Side-chain swaps in a minibinder against thymidylate synthase

Target, thymidylate synthase from an unclassified Sphingomonas (possibly one domain of it): MLIHRQGEWLSAVIGSQSVMMSTETGNYLSLSRIGSRIWELIAQPISLSALCDRLMQDFDVHPDLCRTEVEAFLQALVKHQAVSLSSAAG

Starting minibinder: NKKKEKLRKFLLKIAQKIFEKKILNFYLKYGSFPAIDQGSTDNSPADLAARALFREIGAEAKKILALA

Predicted starting complex, target first:
């Protein structure tokens, strides 16, 4: 599974958090510290496993919990049209 | 074409800088951003101000990008 940024988004980092806004829809999101790091890490397409590996390097988090939380966050980004997910098969 | 896409990316960088400045100013005034999901939210003064700010920024970004 590859994670792609989707749409045109403006973003601003304030401390450890971020705020994003779509220039296409006007939707906006406030991102936590970990959410902000995820957004940075998906600037180029990346697999879910690679993303989790990078997050575990940056944060002290259990691998199973990391994957579950990351998947939930990515579904929120898909809902807001900020990312798209593609399978390795195509 | 290629030139229009390149101009659009440049204009998007300008919109990005404006966004950063306005967001910083909002944070300095209100001290935080409320958790905001698209759709229904509460009516706190900060939430209403954030909605108004993003509408303004969205309108300005749309005007800037229309130059491409």
């Amino acid at each position: 599974m590859l994670i792609h940024r989707q749409g045109e988004w403006l973003s601003a980092v304030i401390g450890s958090q971020s705020v994003m806004m779509s220039t296409e829809t006007g939707n906006y999101l406030s991102l936590s510290r970990i959410g902000s790091r995820i957004w940075e890490l998906i600037a180029q397409p990346i697999s879910l496993s690679a993303l989790c590996d990078r997050l575990m390097q940056d944060f002290d988090v259990h691998p199973d919990l990391c994957r579950t939380e990351v998947e939930a966050f990515l579904q929120a980004l898909v809902k807001h049209q900020a990312v798209s997910l593609s399978s390795a098969a195509g | 074409n290629k030139k229009k896409e390149k101009l659009r990316k440049f204009l998007l960088k300008i919109a990005q800088k404006i966004f950063e400045k306005k967001i910083l100013n909002f944070y300095l005034k209100y001290g935080s951003f409320p958790a905001i999901d698209q759709g229904s939210t509460d009516n706190s003064p900060a939430d209403l101000a954030a909605r108004a700010l993003f509408r303004e920024i969205g309108a300005e970004a749309k005007k800037i990008l229309a130059l491409a």

All structures described here, and all gains, losses and unchanged results, were computed estimates rather than measurements.

(1) Gln16Met + Phe19Gln altered the binder's first helix. Gln16 had touched target Leu10 and hydrogen-bonded to the Ser11 backbone, while Phe19 had covered target strand residues Leu10, Ser11, Ala12, Val19, Met20 and Met21. Computed binding went down sharply. The binder could not be placed reliably, so its new contacts were unknown. Losing the hydrogen bond, putting an amide on a largely nonpolar patch, or both may have been responsible.

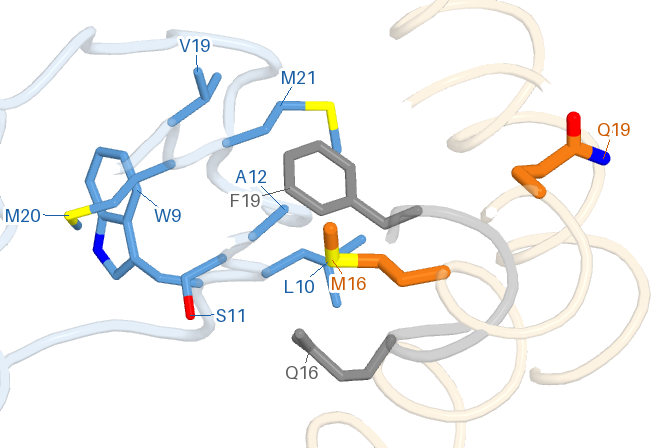
Gln16Met + Phe19Gln laid onto the parent's pose, with old side chains gray, new ones orange and target residues, including Leu10, Ser11, Val19 and Met21, blue. These views use one predicted model apiece and draw its polar contacts as dashes; the text counts only contacts that most of the models share.

(2) In Phe19Val + Gln38Thr, the same ring was replaced along with a loop glutamine that had grazed target His80. The modelled interaction got weaker. Again no dependable pose emerged. Valine was probably too small to cover the patch, although the effects of the two swaps could not be separated.

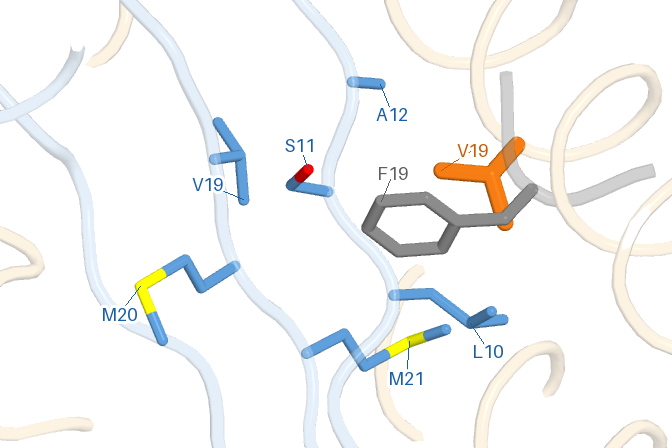
Phe19Val with target Leu10 to Ala12 and Val19 to Met21.

(3) Ala15Leu enlarged a first-helix residue that had rested against target Leu10. Computed binding went up, and this design became the parent sequence, the basis for further swaps. Leu15 met the same partner, and its longer side chain presumably buried more of that hydrophobic surface than a methyl group could.

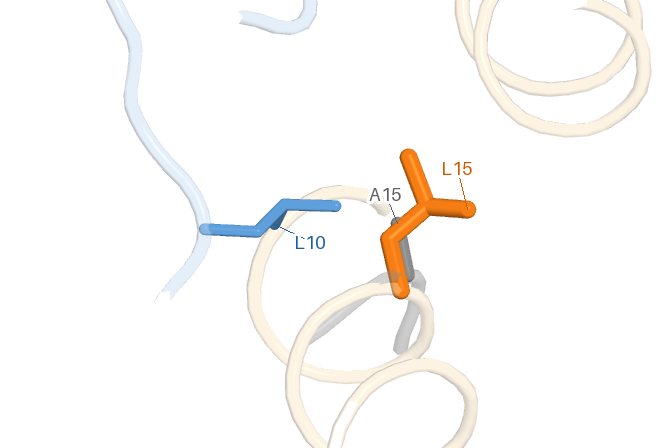
Ala15Leu beside target Leu10.

(4) Phe19Lys + Tyr27Trp changed two aromatic residues of the first helix. Phe19 had lain across the patch around target Leu10 and Val19, and Tyr27 against target Ile14. The modelled interaction became much weaker, and no trustworthy pose was found. Burying a charged lysine among nonpolar groups would likely be costly, though the bulkier tryptophan may also have contributed.

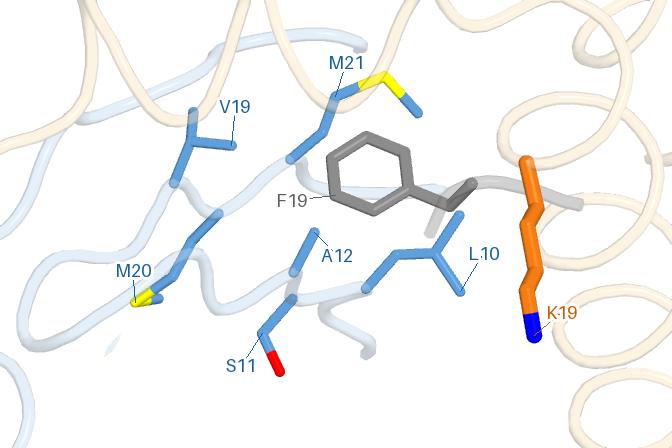
Phe19Lys laid onto the parent's pose, near target Leu10, Ala12, Val19 and Met21.

(5) Phe33Ile + Phe54Met replaced a loop ring that had touched target Ile14, Ser18 and Val19, and a second-helix ring that had touched target Val19, Met21 and Tyr28. Computed binding rose, and both swaps entered the parent sequence. Ile33 packed against target Ile14, Gln17 and Val19, and Met54 against target Met21 and Tyr28. Aliphatic side chains may have fitted these surfaces better than flat rings, but neither swap could be credited alone.

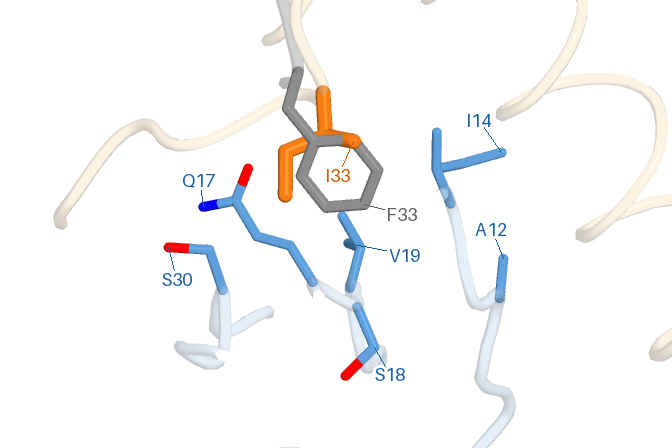
Phe33Ile among target Ile14, Gln17, Ser18 and Val19.

(6) The next design carried Ala35Asp + Leu65Thr. Ala35, in the loop, had brushed target Ser30, and Leu65, in the second helix, had leaned on Thr23 in a target loop. Computed binding went down. Asp35 only skimmed target Tyr28 and Ser30, while Thr65 hydrogen-bonded to the Thr23 backbone and binder Ala61 settled against Thr23. The new bond perhaps failed to repay the loss of leucine packing or the cost of partly desolvating an aspartate.

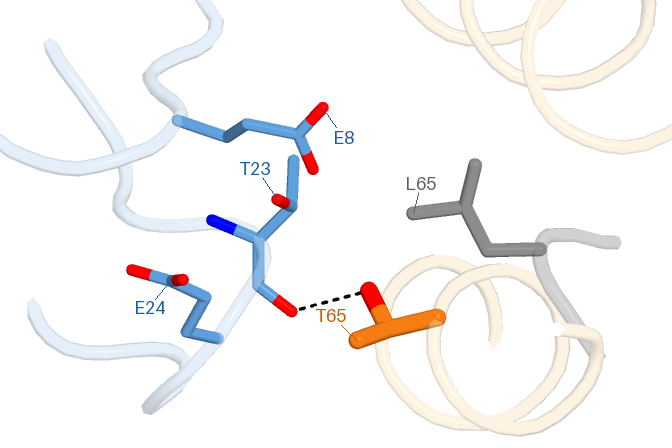
Leu65Thr near target Glu8, Thr23 and Glu24.

(7) Ile33Tyr put a ring back at the loop position that contacted target Ile14, Gln17 and Val19. The result was a weaker modelled interaction. Tyr33 kept those partners, but binder Leu24 lost its contact with target Ile14. Together with design 5, this suggested that a compact aliphatic residue suited the site better than an aromatic one, possibly by leaving room for neighbors.

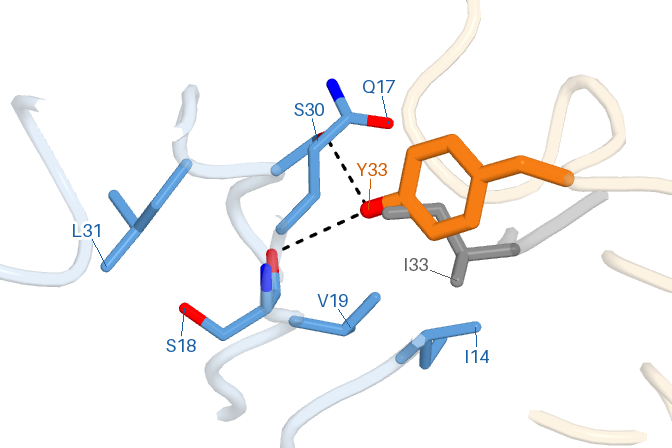
Ile33Tyr with target Ile14, Gln17, Val19 and Ser30.

(8) Asp37Gln + Ala61Val changed a loop residue with no lasting target contact and a second-helix residue that had just reached target Thr23. The modelled interaction got stronger, and the pair was carried forward. Val61 now packed against Thr23, and Gln37 lightly touched target Tyr28. Fuller nonpolar contact was a plausible cause, although removing the loop's negative charge could also have helped.

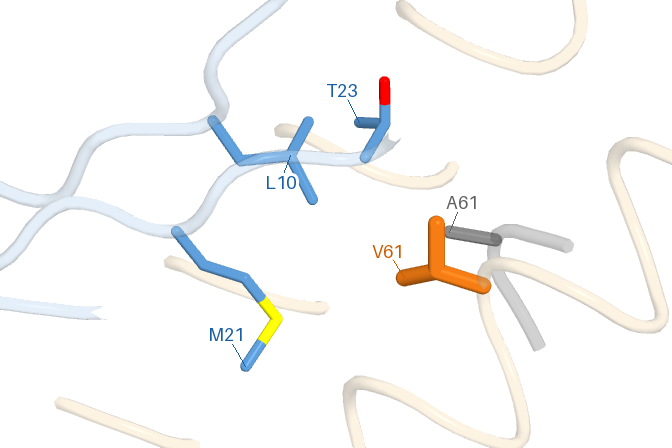
Ala61Val with target Leu10, Met21 and Thr23.

(9) Lys62Arg exchanged basic residues at a second-helix position that had no regular partner on the target. Computed binding stayed about level, and the parent sequence was retained. Arg62 made only glancing contact with target Thr25, apparently too peripheral to matter.

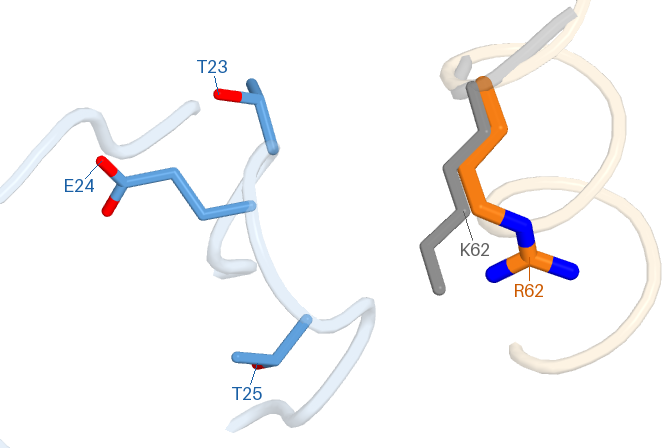
Lys62Arg near target Thr23, Glu24 and Thr25.

(10) Phe19Trp + Met54Ile involved two binder residues that shared target Met21. Phe19 had also touched target Leu10, Ser11, Ala12 and Val19, and Met54 had touched target Tyr28. Computed binding fell steeply. With the binder's placement uncertain, contacts offered no explanation. The indole may have been too large for the site, or the β-branched isoleucine unable to follow methionine's path.

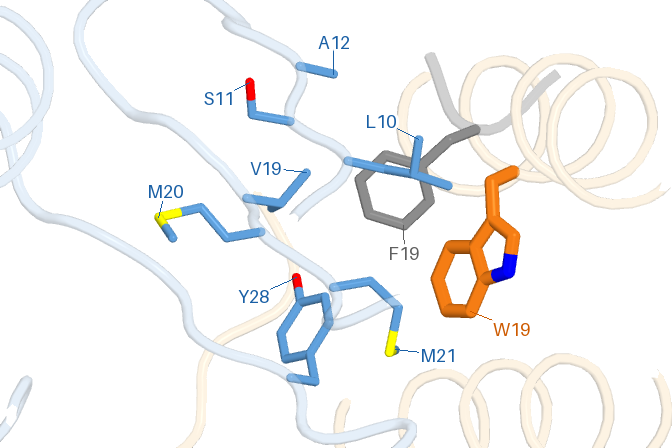
Phe19Trp with target Leu10, Ala12, Val19, Met21 and Tyr28.

(11) Pro34Asp replaced a loop proline that had made marginal contact with target Val19 and Ser30. The modelled interaction strengthened, and the swap joined the parent sequence. Asp34 hydrogen-bonded to target Gln17. Nearby, binder Ile33 gained contact with target Ser18, binder Ile36 reached target Val19, and binder Gln38 bonded to the backbone of target Tyr28. Besides supplying an acceptor, the swap may have freed the loop to settle along the strands.

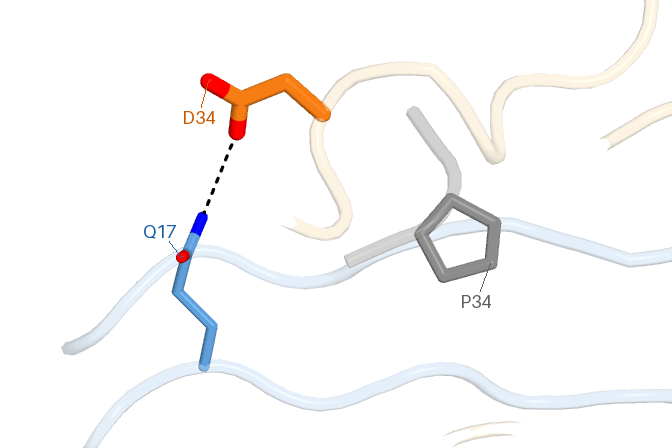
Pro34Asp beside target Gln17, with the old binder laid onto the new pose.

(12) Phe19Val + Gln38Arg changed the first-helix ring on the nonpolar patch and a loop glutamine that had packed against target Asn27 and Tyr28, hydrogen-bonding to both. Computed binding went down by a large margin. The binder's Val19 reached only target Ala12, and Arg38 held no lasting contact. Some contacts formed elsewhere, but binder Ile23 and Ile33 lost part of their packing. The smaller side chain probably left the patch poorly covered, and the lost glutamine bonds may have added to the cost.

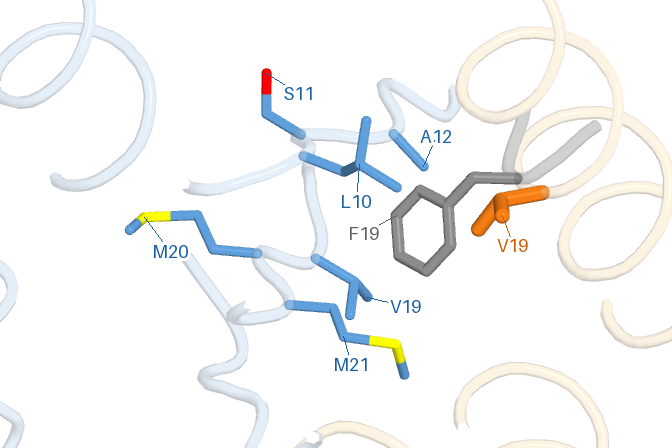
Phe19Val facing target Leu10, Ser11, Ala12, Val19, Met20 and Met21.

(13) Leu12Pro affected a first-helix residue that had lain against target Glu8. The modelled interaction weakened. Pro12 had no steady partner, the salt bridge from binder Arg8 to Glu8 disappeared, and binder Leu65 left target Thr23, although binder Val61 gained target Met21. Proline lacks the amide hydrogen that a helix needs, so local distortion could explain why the effects spread.

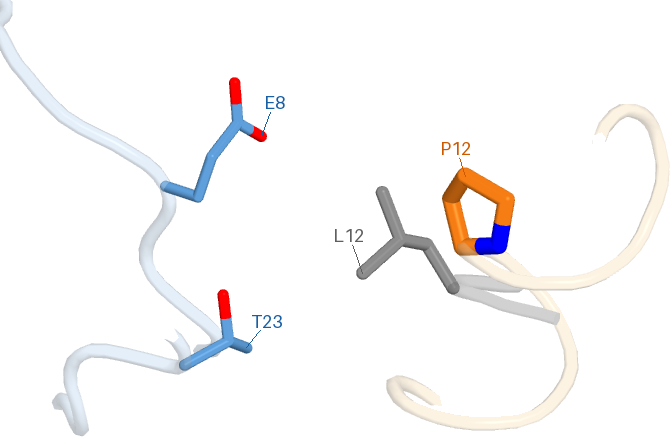
Leu12Pro with target Glu8 and Thr23.

(14) Ile23Val shortened a first-helix side chain that had touched target Ala12, Ile14 and Val19. There was little change in computed binding, and the swap was not kept. Val23 retained Ala12 and Ile14. Binder Phe19 gained target Met20, while binder Ile36 lost a backbone hydrogen bond to target Ser30. Valine seemingly preserved the packing that mattered most here.

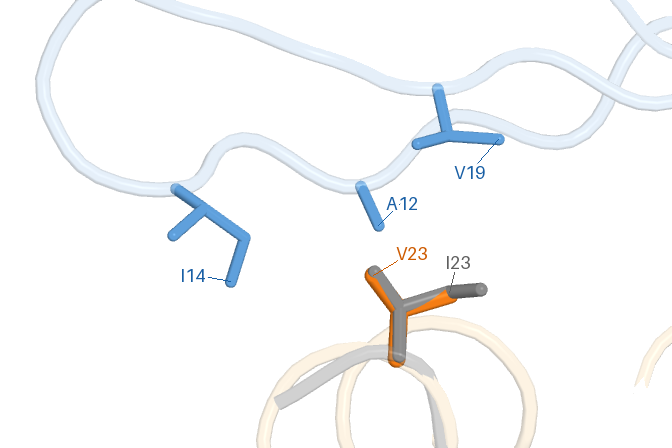
Ile23Val against target Ala12, Ile14 and Val19.

(15) In Gln38Arg + Ile57Leu, the loop glutamine bonded to target Asn27 and Tyr28 was exchanged together with a second-helix residue resting on target Met21. The modelled interaction was about as strong as before, so the parent sequence stood. Arg38 lay against Tyr28 without the hydrogen bonds, and Leu57 kept Met21, which binder Met54 lost. Unless the swaps offset each other, the glutamine's bonds were dispensable, pointing to Phe19Val as the likelier cause of the fall in design 12.

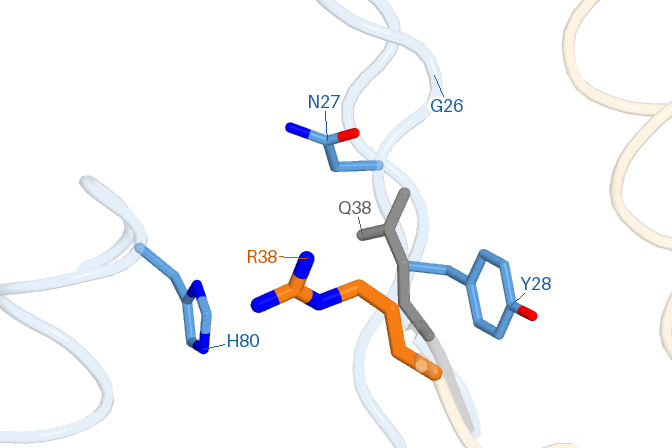
Gln38Arg with target Gly26, Asn27, Tyr28 and His80.

(16) Leu12Tyr + Leu15Ile replaced first-helix leucines that had contacted target Glu8 and Leu10, respectively. Computed binding dropped. Both contacts persisted, and Tyr12 added packing and a hydrogen bond with target Thr23, so the contacts did not account for the result. The bulk of tyrosine or the lower helix propensity of isoleucine might have played a part.

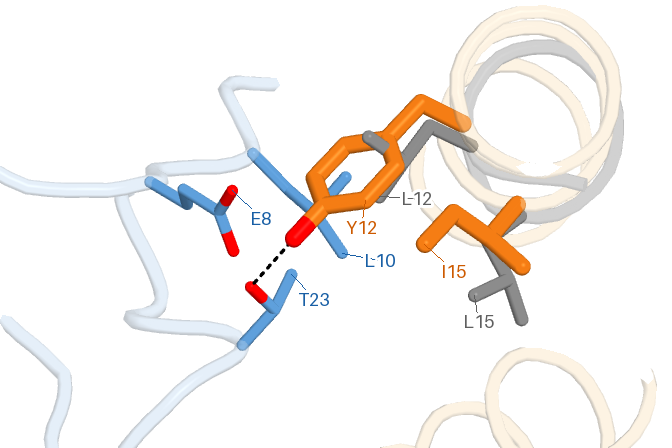
Leu12Tyr + Leu15Ile with target Glu8, Leu10 and Thr23.

(17) Asp34Glu lengthened the loop side chain that hydrogen-bonded to target Gln17. This left computed binding essentially unchanged, and aspartate stayed in the parent sequence. Glu34 bonded to the same partner, and binder Phe19 picked up target Met20. The loop appeared able to present a carboxylate at either length.

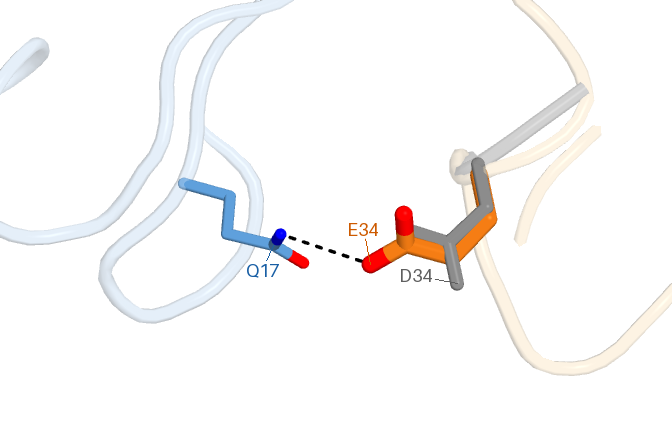
Asp34Glu next to target Gln17.

(18) Leu12Ile + Gln16Asn altered the first helix where Leu12 had touched target Glu8 and Gln16 had bonded to the backbone of target Ser11. The modelled interaction held roughly steady, and neither swap was adopted. Ile12 touched target Glu8 and Thr23, Asn16 kept the backbone bond and met target Leu10, and binder Ile33 lost target Ser18. Conserving each side chain's chemistry was probably enough to conserve its role.

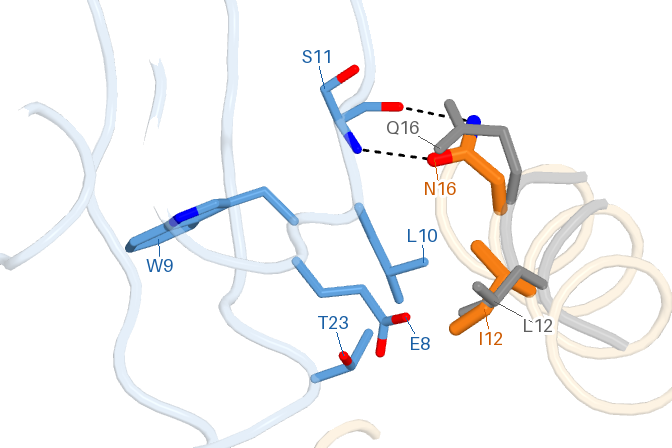
Leu12Ile + Gln16Asn with target Glu8, Leu10, Ser11 and Thr23.

Design 11 was the best overall, carrying Ala15Leu + Phe33Ile + Pro34Asp + Asp37Gln + Phe54Met + Ala61Val. Its interface was predicted with confidence, and its computed binding was far above that of the start.

Final sequence: NKKKEKLRKFLLKILQKIFEKKILNFYLKYGSIDAIQQGSTDNSPADLAARALMREIGAEVKKILALA

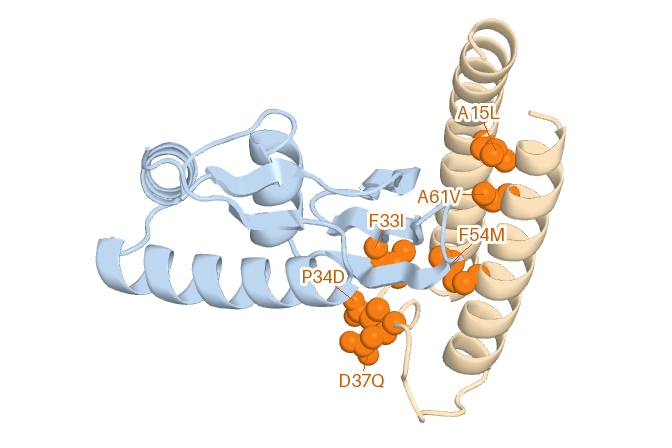
The whole final complex, with the target pale blue, the binder pale orange and side chains that differ from the start as orange spheres.

The predictions favored a binder that covered the target's strands with closely fitted nonpolar side chains. Binder Phe19 appeared central, spanning target Leu10, Ala12, Val19 and Met21. Around it, the favored binder placed Leu15 on target Leu10, and Ile23, Leu24, Tyr27 and an aliphatic Ile33 on target Ile14. Binder Ile36, Met54 and Ile57 covered the area around target Met21 and Tyr28, and binder Val61 and Leu65 met target Thr23. Polar contacts bordered this core: an acidic residue at binder position 34 for target Gln17, an amide at binder position 16 for the target Ser11 backbone, and binder Arg8 for target Glu8.

The predictions tolerated conservative swaps at binder positions 23, 34 and 62 and, in pairs, isoleucine at 12 with asparagine at 16 and arginine at 38 with leucine at 57. They disfavored proline at 12, tyrosine at 33, the pairs Ala35Asp + Leu65Thr and Leu12Tyr + Leu15Ile despite their added hydrogen bonds, and every design that replaced Phe19, although each of those also carried a second swap.